# A nanobody against a helix-turn-helix transcriptional regulator

A tryptophan on one of the target's helices marks this site, with a charged loop on one side and an alanine-rich helical face on the other. The target is a helix-turn-helix transcriptional regulator, possibly just one domain of it, and the binder is a nanobody. Every structure and binding effect described here is computed, not measured.

Target: MARPTPLPGRRVRGSQTGRPIMALLDLLGRRWVLRVLWELRHDSTPTFRQLQQRCDGISSSVLADRLRDLGQADLVEHAGEGYLLTGQGRTLLERLAQLDAWAADWRPKAED

Starting nanobody: EVQLVESGGGLVQAGGSLRLSCVASGIIIEDNWMAWYRQPPGNERDWVATIVGSRTTYADSVKGRFTVSRDNAKNTLYLQMNSLEPEDTATYYCWDFDSYIWGQGTLVTVSS

Modelled complex:
């Protein structure tokens, strides 16, 4: 049985009560989730196969699981033969992009 | 070698206008997810504006005054800054999320 989609109000990694930020971090930490969101950043609507090719190396079963999780979270939707970010999926990716830019300047403590 | 080079900064009176340029070499920026950031003296880098494909978004502090655009023939990202205020004084950087690269920055000083 596939793991339940981490959603607010469900038990998730790091939160028995499903605090929304912890549900989000559990979801985003699953392998390929961030990559799938990233590959949907443009206005195109890639098919399952096109998205699989963009994600280079993802299996069909894993991609299907990630798309189900992202669909349950209302971050990705299926329209016709293709996939696209929902409005809140696009807003999330914009926030992640700003975090990514912050991370580019992040300087961990130096080793001696 | 992939580079982003900002230019167009300088000293300008409050209420004035400047247009910043960010010229890319070693990559094609046509549809890239790019942004302008600024770093006021003694402060962290703040997000200013984003462009991905044809979609643009702006920080509240600059909305209505700044416009981001790009010229694909010149492989160049622009920031048109109007109605400049002393609070806009900063070093302005362009950032390319697709290639994960910062430019070197261009200083804008707005005098009252």
């Amino acid at each position: 049985m596939a793991r339940p989609t981490p959603l607010p109000g469900r038990r998730v990694r790091g939160s028995q009560t499903g605090r929304p930020i912890m549900a989000l971090l559990d979801l985003l930490g699953r392998r390929w989730v961030l990559r799938v969101l990233w590959e949907l950043r443009h206005d195109s609507t890639p098919t399952f196969r096109q998205l699989q090719q963009r994600c280079d190396g993802i299996s069909s079963s894993v991609l299907a699981d990630r798309l189900r999780d992202l669909g349950q979270a209302d971050l990705v939707e299926h329209a016709g033969e293709g996939y696209l970010l929902t409005g809140q999926g696009r807003t999330l990716l914009e926030r992640l992009a700003q975090l990514d830019a912050w991370a580019a300047d992040w300087r961990p403590k130096a080793e001696d | 070698e992939v580079q982003l080079v900002e230019s167009g900064g300088g000293l300008v009176q409050a209420g004035g206008s400047l247009r910043l340029s960010c010229v890319a070499s070693g990559i094609i920026i046509e549809d890239n997810w790019m942004a302008w950031y600024r770093q006021p003296p003694g402060n962290e880098r703040d997000w200013v504006a984003t462009i991905v494909g044809s979609r643009t978004t702006y920080a509240d502090s600059v909305k209505g005054r700044f416009t981001v655009s790009r010229d694909n023939a010149k492989n160049t990202l622009y920031l048109q800054m109007n109605s400049l205020e002393p609070e806009d004084t900063a070093t302005y950087y362009c950032w390319d999320f697709d290639s994960y690269i910062w430019g070197q920055g261009t200083l804008v000083t707005v005098s009252s």

Numbering runs sequentially along each chain, without an antibody scheme. All mutations are in the nanobody, and each mutant is built on and compared with the working design, the best so far.

## Around the target's tryptophan

W33F/Y100S changes CDR1's W33, which lies against target W38, R41, L93, E94 and A97, and CDR3's Y100, which hydrogen-bonds to target D100 and touches A104. Predicted affinity is essentially unchanged, so the starting design stays. F33 keeps all but E94, while S100 loses contact. A new hydrogen bond from binder T50 to target E94 may compensate.

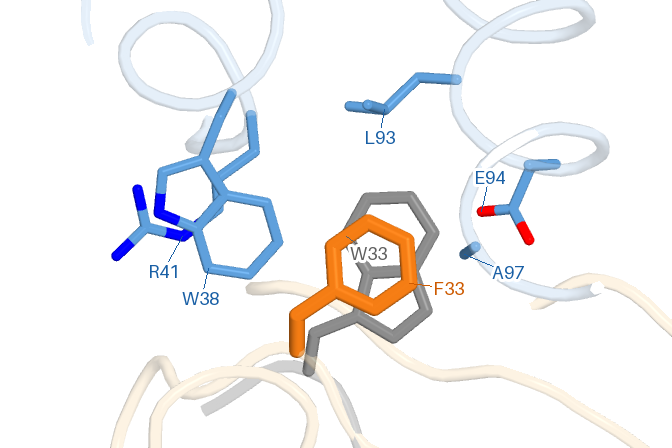
W33F beside target W38, R41 and L93, with the old side chain gray, the new one orange and target residues blue. These views use one predicted model apiece and draw its polar contacts as dashes; the discussion ignores those that don't recur across predictions.

W33N/F97W alters W33 again, along with CDR3's F97, which rests on target W38, A97 and A101. The modelled interaction gets much weaker, and no reliable pose emerges. Asparagine may cover too little of this largely nonpolar patch, or tryptophan may crowd it.

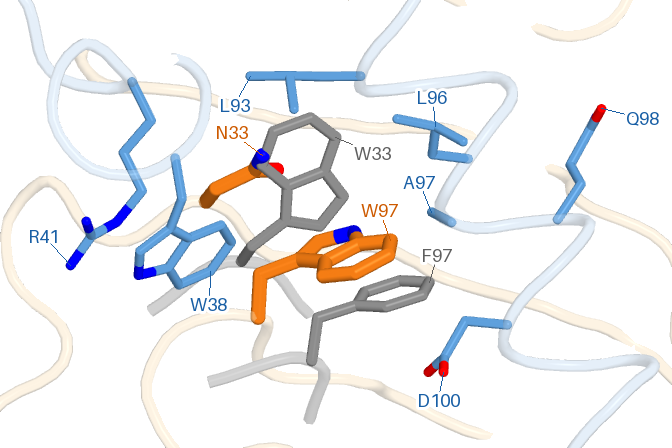
W33N and F97W near target W38, R41, L93 and A97.

## The charged loop and the alanine-rich helix

CDR2's R55 forms a salt bridge with target D43 while lying against the like-charged R90. R55Y/Y100G replaces it and removes the ring contacting target D100 and A104. The predicted loss is large, with no dependable pose. Disturbing both ends of the interface may be too much.

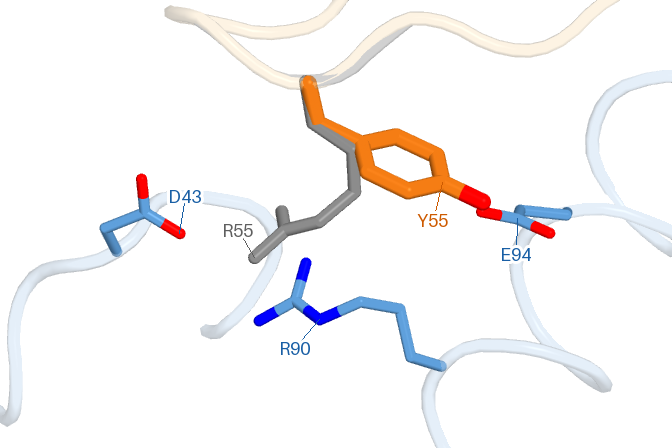
R55Y overlaid on the earlier pose, with target D43, R90 and E94.

D31G/R55S changes the same arginine and CDR1's D31, which grazes target H42. Predicted affinity falls sharply, and the binder's placement becomes uncertain. Serine cannot replace the salt bridge, though glycine could also loosen CDR1.

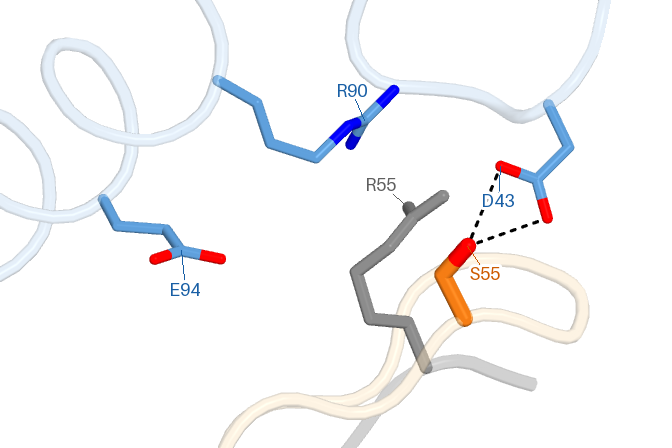
R55S near target D43, R90 and E94.

G53D/R55Y again removes the salt bridge to target D43, and adds a side chain at CDR2's G53, which has no steady contact. The modelled interaction gets stronger, and this becomes the working design. D53 hydrogen-bonds to target H42 and the D43 backbone, while Y55 lies against D43 and R90. The new bonds plausibly outweigh bringing two aspartates together.

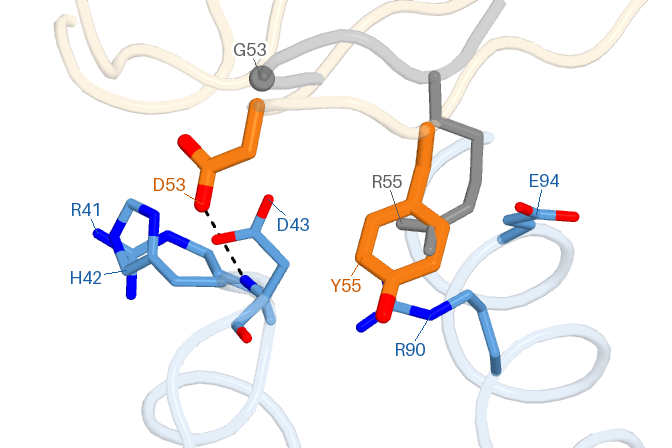
G53D and R55Y with target H42, D43 and R90.

In CDR3, D98N/Y100R changes D98, which touches target W38 and pairs with R41, and Y100, bonded to target D100's side chain and backbone. The result is a large predicted loss, without a trustworthy pose. Giving up a salt bridge and a ring together may explain it.

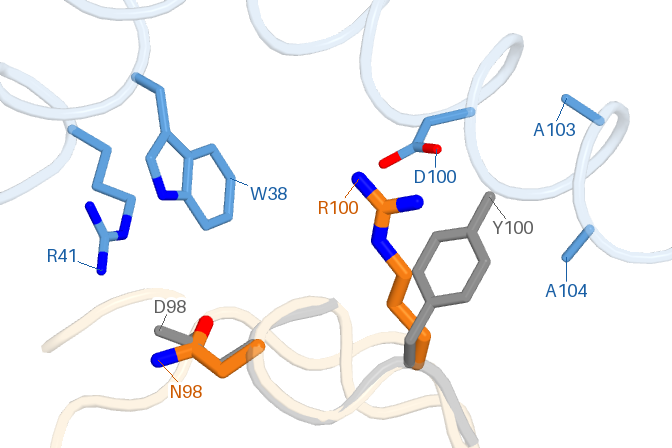
D98N and Y100R overlaid on the earlier pose, with target W38, R41, D100 and A104.

T57H/Y100V pairs another replacement of that tyrosine with a change at CDR2's T57, which touches target E94. Predicted affinity drops steeply, leaving no convincing pose. Valine lacks tyrosine's reach, but serine was tolerated earlier, so histidine's bulk may contribute.

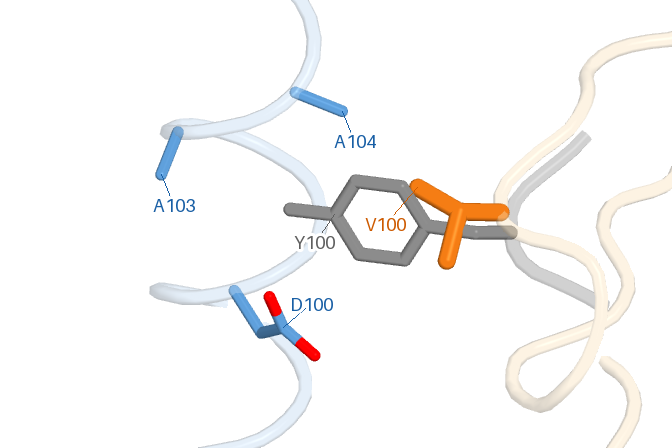
Y100V overlaid on the earlier pose, with target D100, A103 and A104.

V52I/Y55R enlarges CDR2's V52, which only brushes target R41, H42 and R90, and restores arginine where tyrosine meets D43 and R90. There is a predicted gain, and both mutations are kept. I52 settles against target R41 and H42, and R55 regains its salt bridge, although binder S54 loses a hydrogen bond to D43. Better filling and charge pairing could both help.

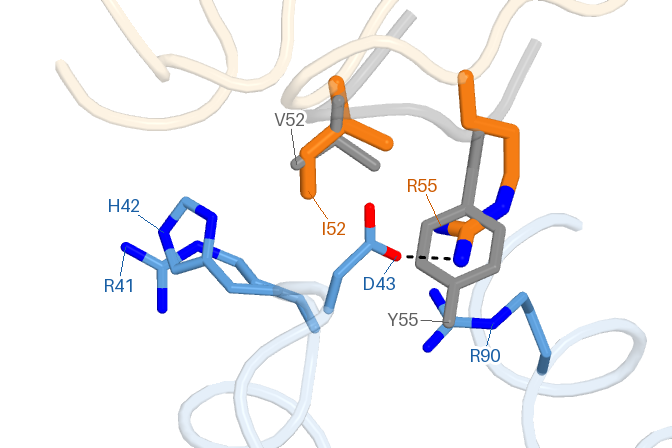
V52I and Y55R with target R41, H42, D43 and R90.

S54H/R55E changes S54, now just skimming target D43, and reverses the charge of D43's partner R55. The modelled interaction weakens. Neither new residue holds a contact, and binder D53 no longer packs against D43. Glutamate could suit target R90, but repulsion from D43 may dominate.

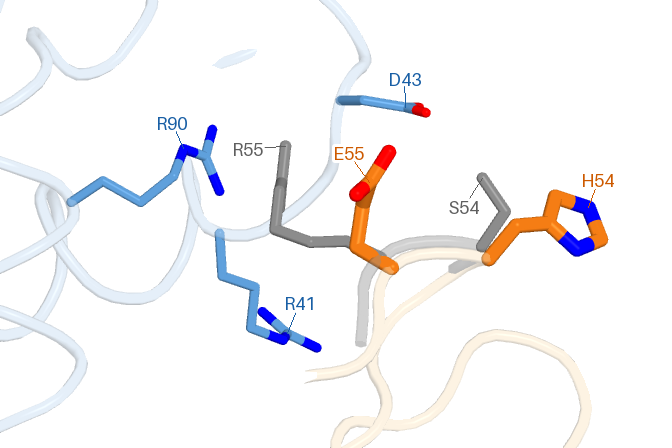
S54H and R55E near target R41, D43 and R90.

D53S/R55A shortens the side chains bonded to target H42 and D43. Predicted affinity falls a long way, and the pose is unresolved, probably because CDR2 gives up its main polar hold on the loop.

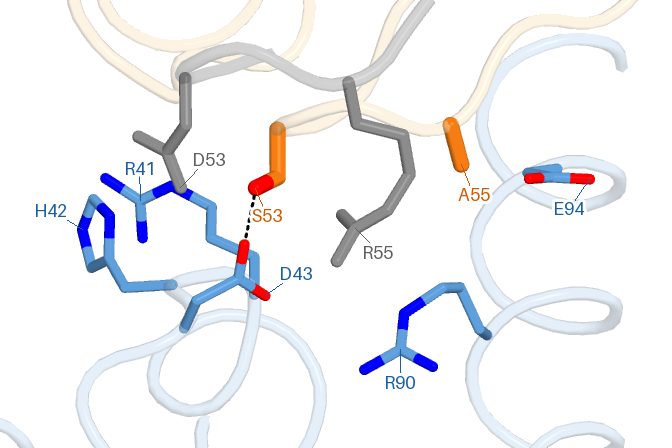
D53S and R55A near target H42, D43 and R90.

## The helical face and its edges

F97N alone puts a small amide in place of the ring on target W38, A97 and A101. The predicted loss is severe, with no reliable pose. In this background, the ring's nonpolar cover seems necessary.

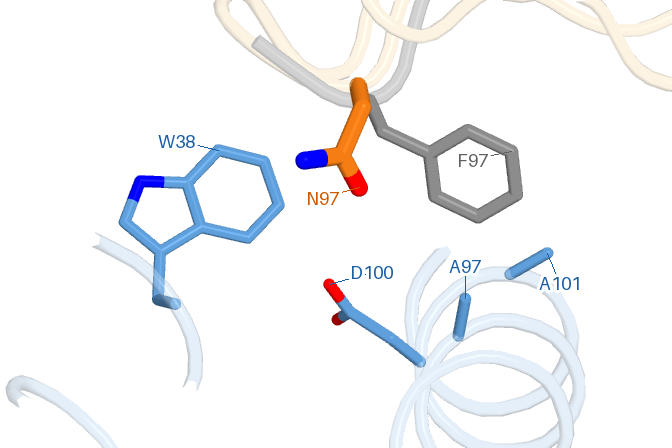
F97N overlaid on the earlier pose, with target W38, A97 and A101.

T50K/Y100T changes CDR2's T50, in glancing contact with target Q98, and the tyrosine on target D100 and A104. The modelled interaction gets far weaker, and the binder finds no settled position. Lysine may not fit, and threonine probably cannot reproduce tyrosine's bonds.

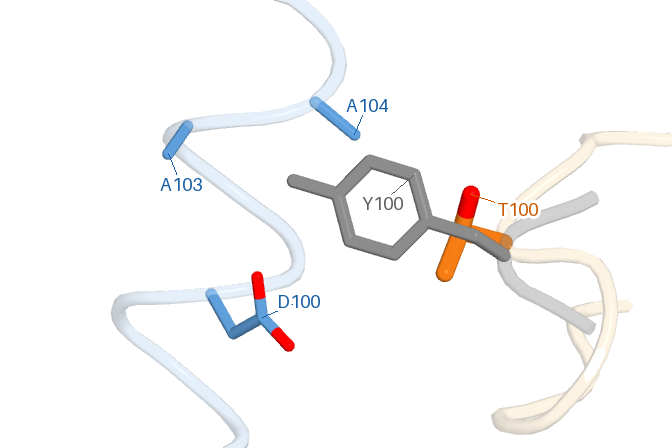
Y100T overlaid on the earlier pose, with target D100, A103 and A104.

R55Y/T57A exchanges the arginine paired with target D43 and trims a threonine that now grazes E94. Predicted affinity falls. Y55 touches target R90 and hydrogen-bonds to E94, A57 remains marginal, and binder S54 bonds to D43. These contacts apparently do not repay the lost salt bridge.

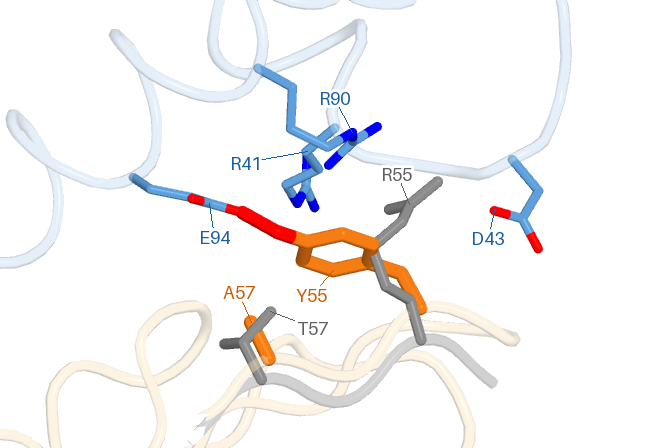
R55Y and T57A with target D43, R90 and E94.

W95V/F97I replaces CDR3's W95, on target A101 and A104, and the neighbouring F97, on W38, A97 and A101. This gives a predicted loss. V95 loses contact, I97 keeps only W38 and A97, and binder Y100 slips off A104. Smaller side chains probably struggle to reach the low surface that alanines present.

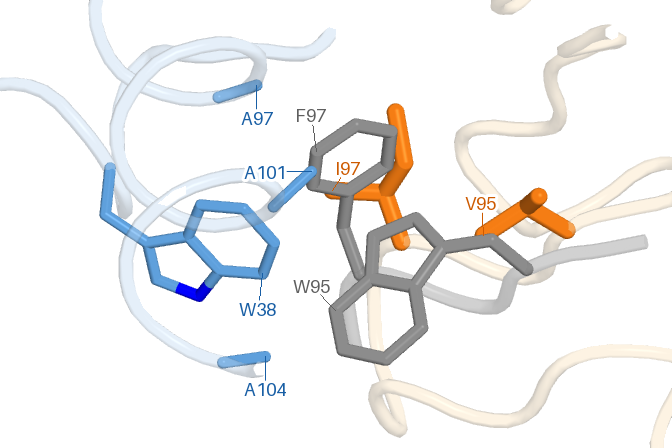
W95V and F97I with target W38, A97, A101 and A104.

## CDR2 and the residues beside the interface

T50S/D53P changes the threonine brushing target Q98 and the aspartate bonded to H42 and the D43 backbone. Predicted affinity falls heavily. Neither replacement makes steady contact, and binder I52 leaves target R41. Proline cannot make aspartate's side-chain bonds and may reshape CDR2.

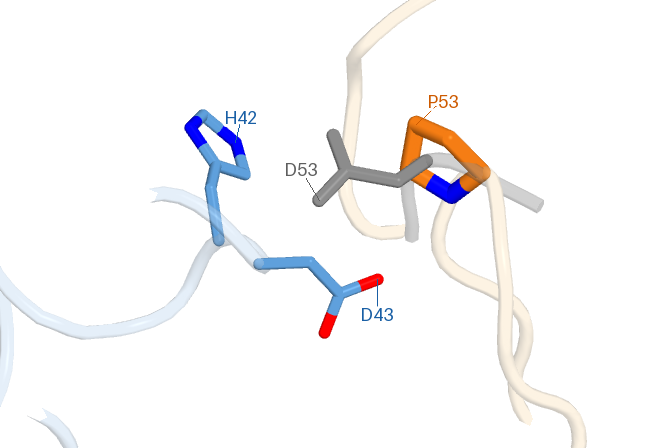
D53P beside target H42 and D43.

S99D adds a charge at a CDR3 position with no steady target contact. Predicted affinity rises, and the mutation joins the working design. D99 makes no steady contact either, so the contacts do not explain the gain.

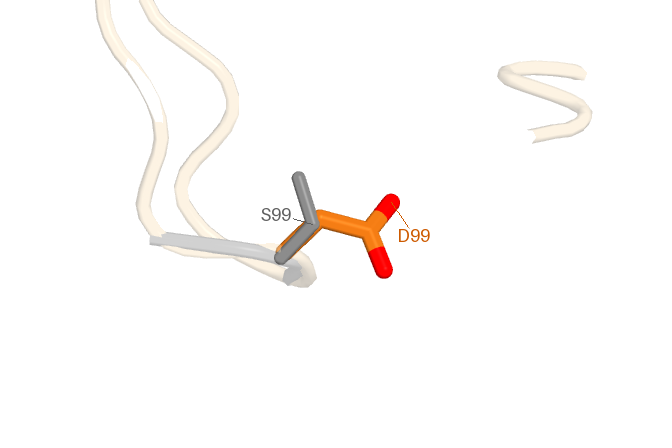
S99D, with no target residue close enough to draw.

N32H/F97N changes CDR1's N32, which has no steady contact, and F97, now on target W38 and A97. The modelled interaction strengthens, and both mutations are carried forward. H32 stays out of contact and N97 touches only W38, but binder W47 and T50 gain hydrogen bonds to target E94 as a few other contacts lapse. Since F97N alone was so costly before, H32, D99 or both may permit a different seating.

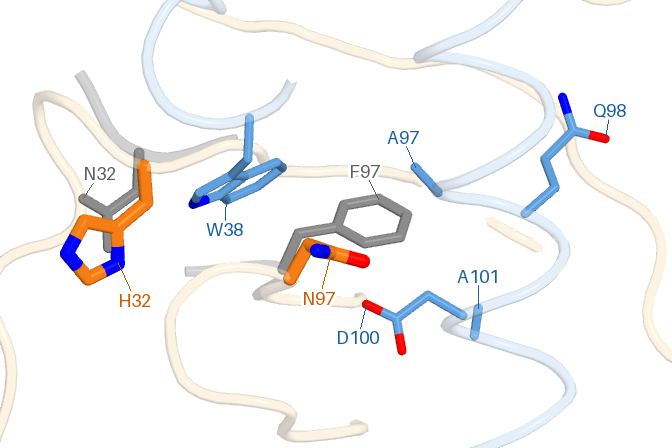
N32H and F97N, with target W38, A97 and A101.

I52T/D53Q changes the isoleucine against target R41 and the aspartate bonded to H42 and D43. A large predicted loss follows. T52 loses contact, and Q53 keeps the D43 backbone bond but touches H42 without bonding to it. Binder S54's backbone bond to D43 also goes, suggesting that CDR2 fits the loop less closely.

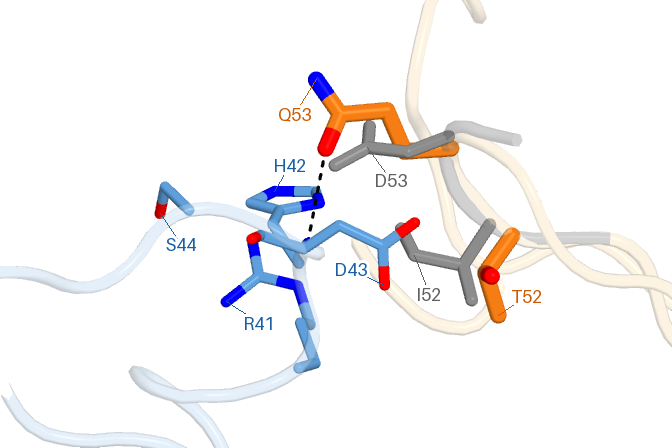
I52T and D53Q with target R41, H42 and D43.

## What this surface wants

The best design is the working design after N32H/F97N. It carries N32H/V52I/G53D/F97N/S99D, with a confidently modelled interface and predicted affinity far above the start.

Final nanobody: EVQLVESGGGLVQAGGSLRLSCVASGIIIEDHWMAWYRQPPGNERDWVATIIDSRTTYADSVKGRFTVSRDNAKNTLYLQMNSLEPEDTATYYCWDNDDYIWGQGTLVTVSS

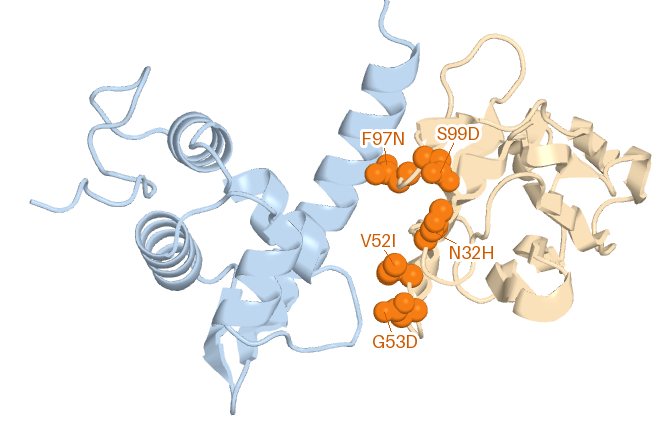
The final complex, with the target pale blue, the binder pale orange and side chains that differ from the start as orange spheres.

Over the target's helices, the predictions favor aromatic side chains: binder 33 against W38 and L93, and binder 95 over A101 and A104. Binder Y100 bonds to target D100, and most mutants replacing it fare badly, though it is never changed alone and W33F/Y100S is tolerated. Framework Y37 and W102 also cover target A101, R45 pairs with target D105, and W47, with CDR2's T50 and T57, hydrogen-bonds to target E94.

At the target's loop, the predictions favor isoleucine at binder 52 against R41, aspartate at 53 for H42 and the D43 backbone, arginine at 55 for D43's carboxylate, and aspartate at 98 for R41. Most evidence comes from paired mutations, so individual credit is uncertain. The models argue against small or acidic residues at 55, against losing D53's hydrogen bonds, and against shrinking 95 and 97 together. Asparagine at 97 is favored only alongside H32 and D99, so avoid transferring it alone.